The target is the protein-export chaperone SecB from Dysosmobacter.

Target sequence: MNMENNCILKLNHLLFDEITFNRVNFKSKNDLQVEFGFAFNKRENGEFVSSIRIIGTKKDEYNFVVRASGYFQISEAVEDSDILIQQNAIAIVFPYIRSQISLLTAQPEVDPVILPPMNIAQMVKESIENQHKTESSTTN

Starting nanobody, numbered sequentially along the chain: EVQLVESGGGLVQAGESLRLSCAASGSLSSDDTLGWYRQPPGKQREGVAAIYYSFIRVYAESVKGRFAISKANAKNTVYLQMNSLRPEDTAVYYCKVTRDGVSYWGQGTQVTVSS

A model of the two together, with the target as the first chain:
Amino acid sequence: MNMENNCILKLNHLLFDEITFNRVNFKSKNDLQVEFGFAFNKRENGEFVSSIRIIGTKKDEYNFVVRASGYFQISEAVEDSDILIQQNAIAIVFPYIRSQISLLTAQPEVDPVILPPMNIAQMVKESIENQHKTESSTTN
Amino acid sequence: EVQLVESGGGLVQAGESLRLSCAASGSLSSDDTLGWYRQPPGKQREGVAAIYYSFIRVYAESVKGRFAISKANAKNTVYLQMNSLRPEDTAVYYCKVTRDGVSYWGQGTQVTVSS
């Protein structure tokens, strides 16, 4: 997403914290199951860390884990809620993980995994709503 | 339109397990988002777990490793397995289905965890 007026977030670093693939048997007929985890950590001076961890399991065949963290600086012009900031941050990180999973599963004897198009903002909203009153939500 | 009925709530001791069920009044498709939410006493409703596209699961950090969401494909039923329950898990638990941007909610089932 290349907008000239990126008014809320600047991505300073993107790190893959964890990339693993463990093959436990030959190709199976089992379905792939995937679990997403999201984490958000404030730092000092408007810095913000947004992370996605994705665990894939194909029973009796393989498992993988990919975790990425984006290090963001928040613009001084930001008046949006913490949820909107987190939604935007994770939407920036997600394509990198989606691509990495495709690369990780581009192997012999593995059906490639391409995650479907998703409303990642909705998934983050569902995950975050149990994290009441983040630091920047002072209007409560 | 989707009608949802939760069941399986009750009073349990900390450390025990409980399984919630949510029966849907029609076929659930792989494009539906299936989820569980809870409303603790005096607090806002919050997300607990969801399934996207029938195979992608997302959990709230506070329940990760303890709770598991699943779907019985042939029964149009969504489950929430809750293990190692804690007093802070006390809440009314709601089932949700989102289809084409429209959300449908159940009436809720009470879960109470005593210390």

All structures and outcomes here are computed rather than measured, so every effect on binding is a prediction.

## Trial 1: position 55

Substituting F to A at position 55, in the binder's CDR2, is predicted to be very harmful. In the parent, initially the starting design, F55 rests against target V34 and P116 and forms a backbone hydrogen bond with V34. The variant cannot be placed confidently on the target. Alanine could still make the backbone bond, so the missing ring is the likely cause.

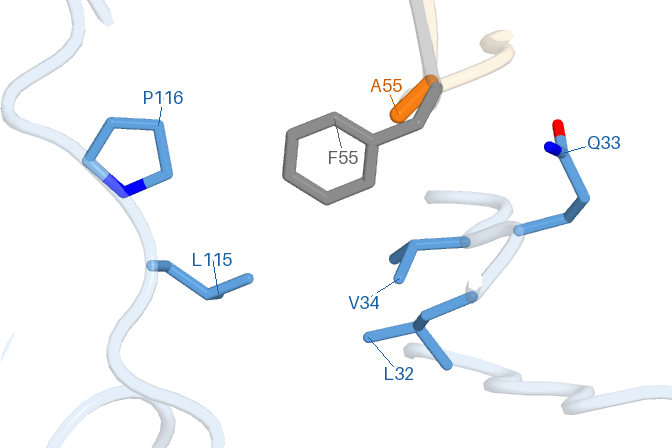
F to A at position 55, overlaid on the parent's pose near target V34 and P116, with the old side chain gray, the new one orange and target residues blue. In every panel, a dashed line is a polar contact in that particular model; a bond that most other predictions lack is treated as absent in the text.

## Trial 2: position 53

Predicted affinity is lower with Y to D at position 53, also in CDR2. The parent's Y53 lies against target P116 and hydrogen-bonds to the backbone of target P117. No reliable pose emerges for the variant, but a short, charged aspartate seems poorly suited to covering a proline or reaching that backbone.

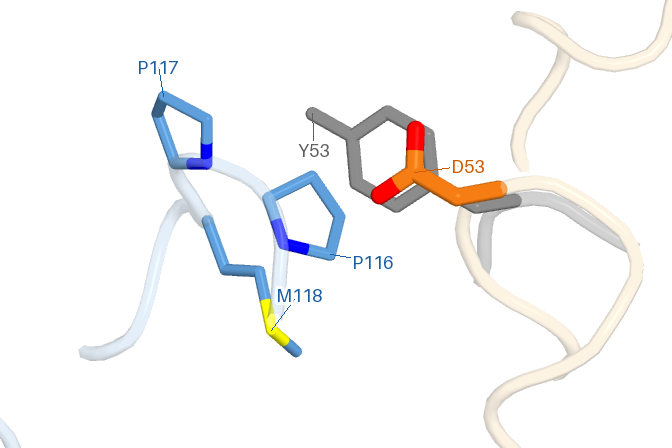
Y to D at position 53, with target P116, P117 and M118.

## Trial 3: positions 59 and 96

Together, Y to D at position 59 in CDR2 and K to Q at position 96 in CDR3 give much lower predicted affinity. In the parent, Y59 leans on target E35, and K96 forms a salt bridge with target E126. Aspartate would bring negative charge toward the first glutamate, while glutamine removes the charge that pairs with the second. The variant's pose is uncertain, and either substitution could be responsible.

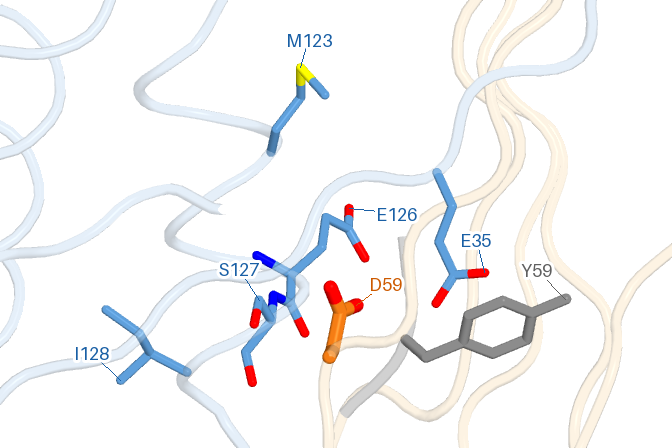
Y to D at position 59, overlaid on the parent's pose, with target E35, M123 and E126.

## Trial 4: position 59

A single substitution, Y to R at position 59, is predicted to be strongly harmful. Arginine might be expected to pair with target E35, which the parent's tyrosine touches, yet no dependable complex results. Since neither charge has helped here, the position may need the flat packing surface of a ring.

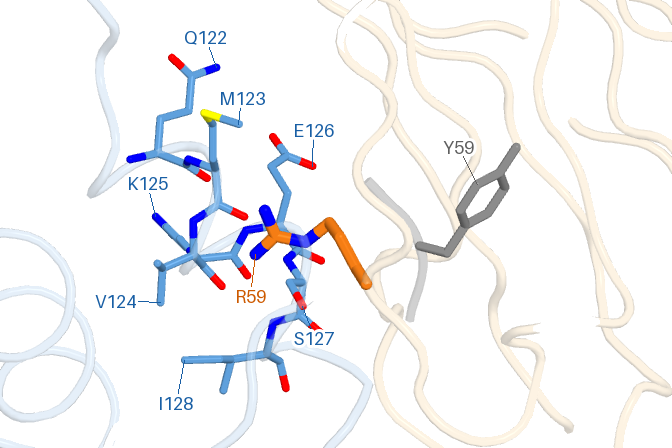
Y to R at position 59, overlaid on the parent's pose, with target Q122 through I128.

## Trial 5: positions 54 and 55

Combining S to G at position 54 with F to I at position 55 lowers predicted affinity. The parent's S54 only grazes target Q33, whereas F55 contacts target V34 and P116. Isoleucine stays hydrophobic but lacks an aromatic face, and glycine may loosen the CDR2 loop. Both explanations are tentative, because the substitutions come together and the variant's placement is unreliable.

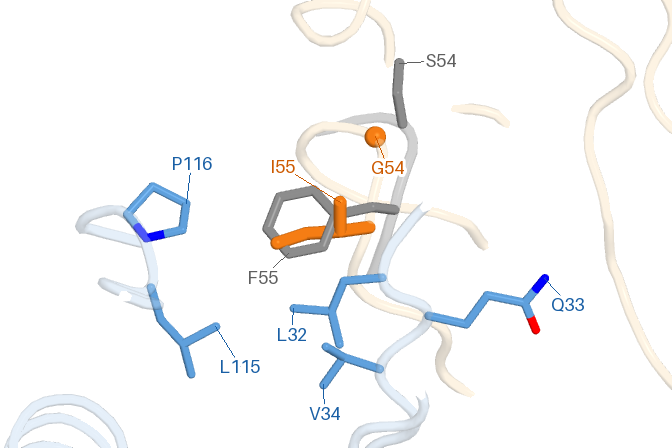
S to G at position 54 and F to I at position 55, with target Q33, V34 and P116.

## Trial 6: positions 55 and 96

The pairing of F to Y at position 55 and K to R at position 96 is predicted to be helpful. Binder Y55 keeps the packing and backbone hydrogen bond with target V34, and now rests on target L32 in place of P116. Binder R96 preserves the salt bridge with target E126. Each substitution conserves the existing chemistry, an aromatic ring or a positive charge, and may refine its fit. Neither can be credited alone, and both enter the new parent.

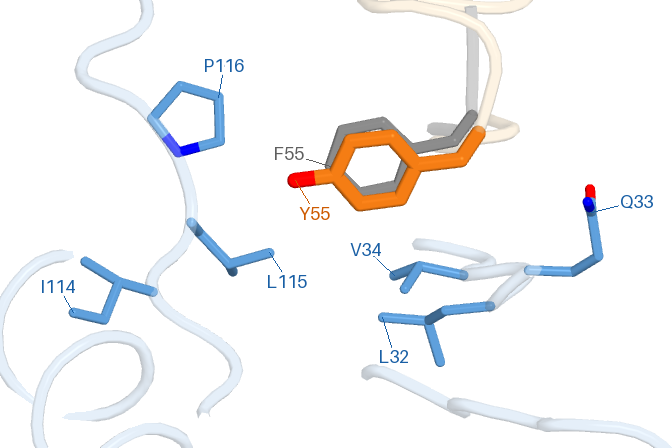
F to Y at position 55, with target L32, V34 and P116.

## Trial 7: position 53

With Y to K at position 53, predicted affinity is far lower. The parent's tyrosine covers target P116 and bonds to the backbone of target P117, while the lysine variant has no trustworthy pose. Taken with the aspartate result, this suggests that the site favors a rigid ring with a polar tip over a charge of either sign.

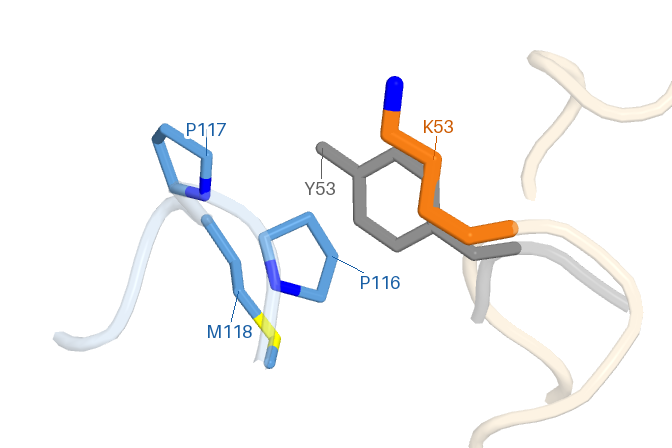
Y to K at position 53, with target P116, P117 and M118.

## Trial 8: positions 52 and 57

Two CDR2 substitutions, Y to I at position 52 and R to Y at position 57, are jointly predicted to be harmful. Binder I52 still touches target M123 and adds V124, but loses the tyrosine's hydrogen bond to target E126. Binder Y57 lies against target Q33 where arginine made a hydrogen bond, and keeps its backbone pairing with target V34 but not F36. The binder also shifts, and its I56 leaves target V34. Trading hydrogen bonds for packing may explain the decline, though neither substitution is isolated.

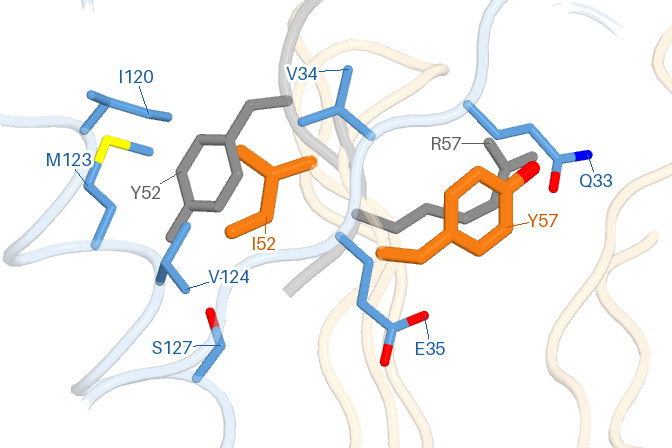
Y to I at position 52 and R to Y at position 57, with target Q33, V34, M123 and V124.

## Trial 9: position 56

Substituting I to V at position 56, in CDR2, sharply lowers predicted affinity. The parent's I56 sits among target V34, F36 and P116. Valine keeps F36 and picks up target M118, but loses the other two. It is only one carbon smaller, which suggests that this hydrophobic site must be filled closely.

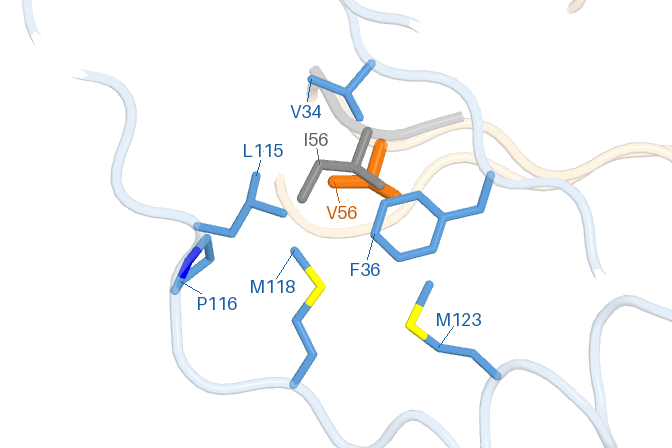
I to V at position 56, with target V34, F36, P116 and M118.

## Trial 10: position 103

Predicted affinity is higher with S to D at position 103, in CDR3. Neither residue makes a consistent contact with the target, so local contacts do not explain the result. The pose changes, however: binder framework residue Y37 gains a hydrogen bond to target E126, and binder Y52 gains packing against target M118 and E126. The benefit may therefore be indirect. D103 is carried forward.

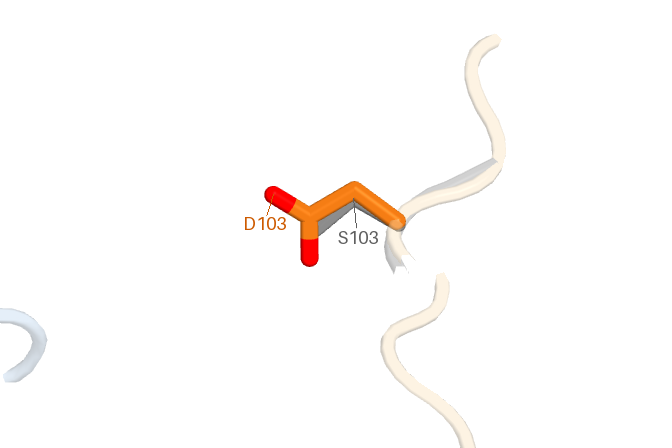
S to D at position 103, with the old binder overlaid on the new pose and no target residue near enough to draw.

## Trial 11: position 54

The substitution S to D at position 54 is predicted to be helpful. Serine has no persistent target contact in this parent, and aspartate merely brushes target Q33. So light a touch hardly explains the gain, although aspartate often suits tight turns and might steady CDR2. The variant becomes the parent.

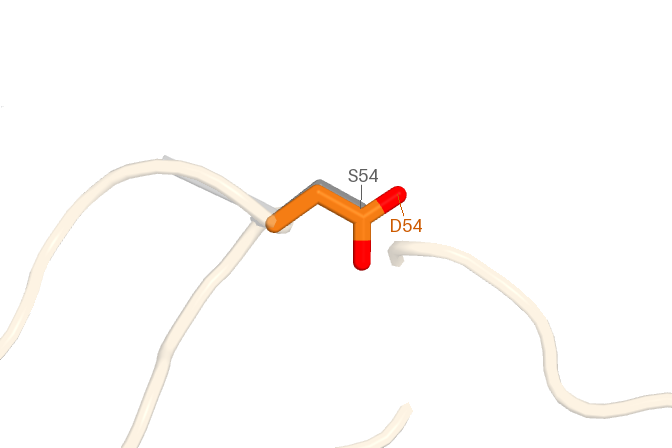
S to D at position 54, with no target residue near enough to draw.

## Trial 12: position 52

Changing Y to G at position 52 is predicted to be very harmful. In this parent, Y52 presses against target M118 and M123, and hydrogen-bonds to target E126 and the M123 backbone. Glycine has no side chain to do any of this and adds flexibility, which probably explains why the variant cannot be positioned with confidence.

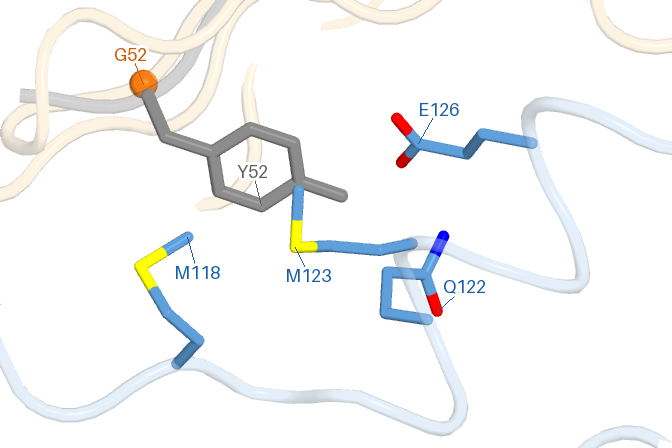
Y to G at position 52, overlaid on the parent's pose, with target M118, M123 and E126.

## Trial 13: positions 53 and 56

Predicted affinity is much lower when Y to F at position 53 accompanies I to W at position 56. Phenylalanine lacks the hydroxyl that links the parent's Y53 to the backbone of target P117. Tryptophan may overfill the space that binder I56 occupies among target V34, F36, P116 and M118. No reliable complex is obtained, and the two effects cannot be separated.

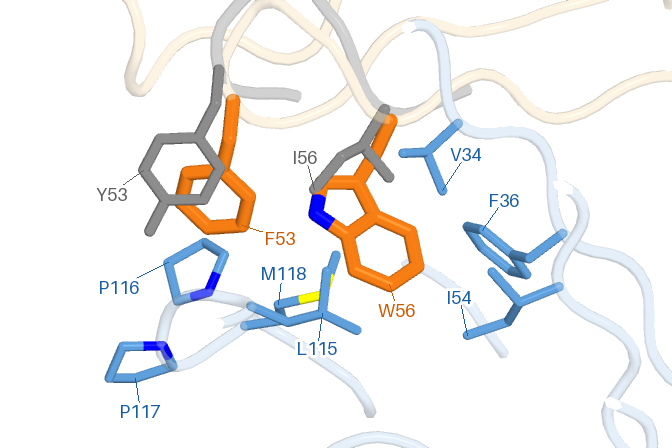
Y to F at position 53 and I to W at position 56, with target V34, F36 and P116 through M118.

## Trial 14: positions 52 and 56

Making Y to W at position 52 alongside I to L at position 56 is predicted to be strongly harmful. The parent's Y52 and I56 both touch target M118, whereas the variant's pose is unresolved. Tryptophan is bulkier than tyrosine and has no hydroxyl to offer target E126, while leucine matches isoleucine in size but branches differently. Either could disturb the fit.

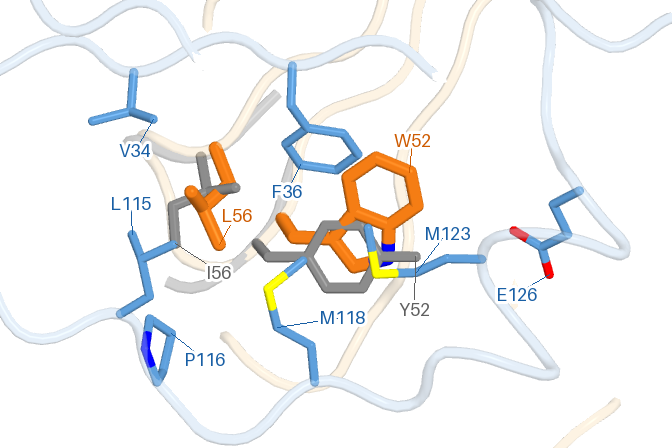
Y to W at position 52 and I to L at position 56, with target F36, M118, M123 and E126.

## Trial 15: position 50

In CDR2, A to L at position 50 gives far lower predicted affinity. Both side chains touch target E126, but with leucine the binder moves. Its Y37 loses the hydrogen bond to E126, and its R38 loses a salt bridge with target E129. The larger side chain plausibly pushes the framework off these partners, a cost that separating the like charges of binder E46 and target E129 does not offset.

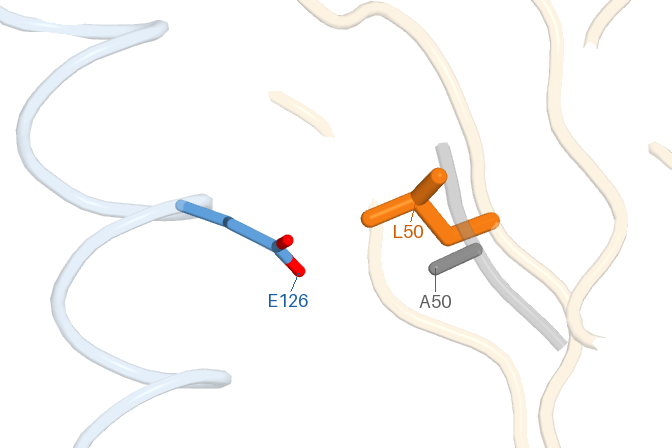
A to L at position 50, with target E126.

## Trial 16: positions 53 and 55

Introducing Y to F at position 53 and Y to F at position 55 is predicted to be very harmful. Binder F53 stays against target P116 and M118 but loses the hydrogen bond to the P117 backbone. Binder F55 retains the tyrosine's contacts and adds target L115 and P116. Elsewhere, binder E46, A50 and Y52 lose their packing against target E129, E126 and M118, respectively. The missing hydroxyl at position 53 is a plausible cause, but the reversion at position 55 may also contribute.

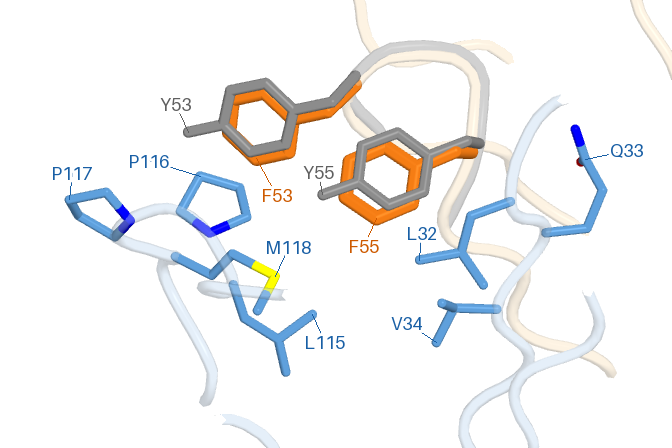
Y to F at positions 53 and 55, with target L32, V34 and L115 through M118.

## Trial 17: position 52

Predicted affinity is much lower after Y to L at position 52. Leucine could in principle contact target M118 and M123 as the parent's tyrosine does, but its side chain cannot hydrogen-bond to target E126 or the M123 backbone. The variant finds no convincing pose, suggesting that hydrophobicity alone is insufficient here.

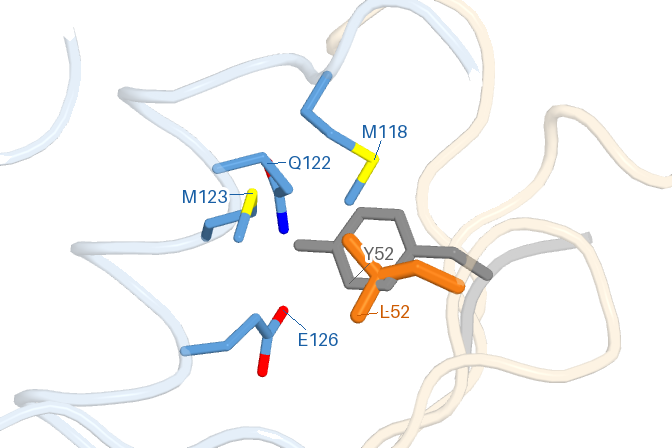
Y to L at position 52, with target M118, M123 and E126.

## What the predictions favor

The best design is the one from trial 11, whose predicted affinity is far higher than that of the starting nanobody. It carries S to D at position 54, F to Y at position 55, K to R at position 96 and S to D at position 103.

Final sequence: EVQLVESGGGLVQAGESLRLSCAASGSLSSDDTLGWYRQPPGKQREGVAAIYYDYIRVYAESVKGRFAISKANAKNTVYLQMNSLRPEDTAVYYCRVTRDGVDYWGQGTQVTVSS

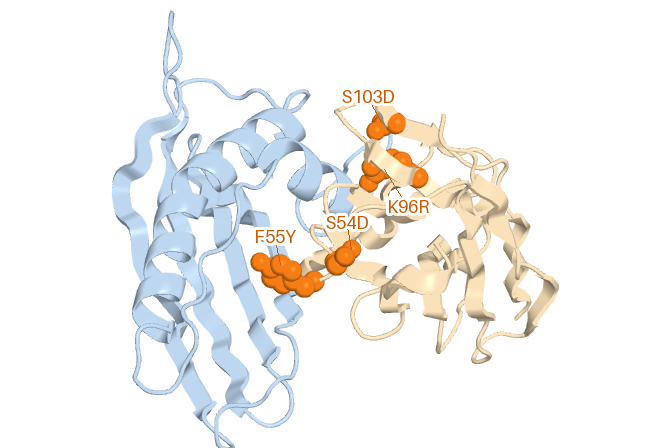
The whole final complex, with the target pale blue, the binder pale orange and side chains that differ from the start as orange spheres.

The predictions favor a binder whose CDR2 pairs with a target strand, through backbone hydrogen bonds from binder positions 55 and 57 to target V34 and F36. Along that strand, the preferred side chains are an aromatic ring at 55, isoleucine filling the hydrophobic site at 56, arginine at 57 bonding to target Q33, and tyrosine at 59 against target E35. Tyrosines are also favored at binder positions 52 and 53, apparently because each combines packing on methionine or proline with hydrogen bonding.

Around the acidic target residues E126 and E129, the favored design supplies positive charge from R96 and R38, a hydrogen bond from Y37, and a small alanine at position 50. Aspartate is predicted to help at binder positions 54 and 103, which have little or no direct contact with the target. The predictions argue against adding bulk at 50, replacing the tyrosine at 52, placing charges at 53 or 59, removing the ring at 55, or shortening the isoleucine at 56.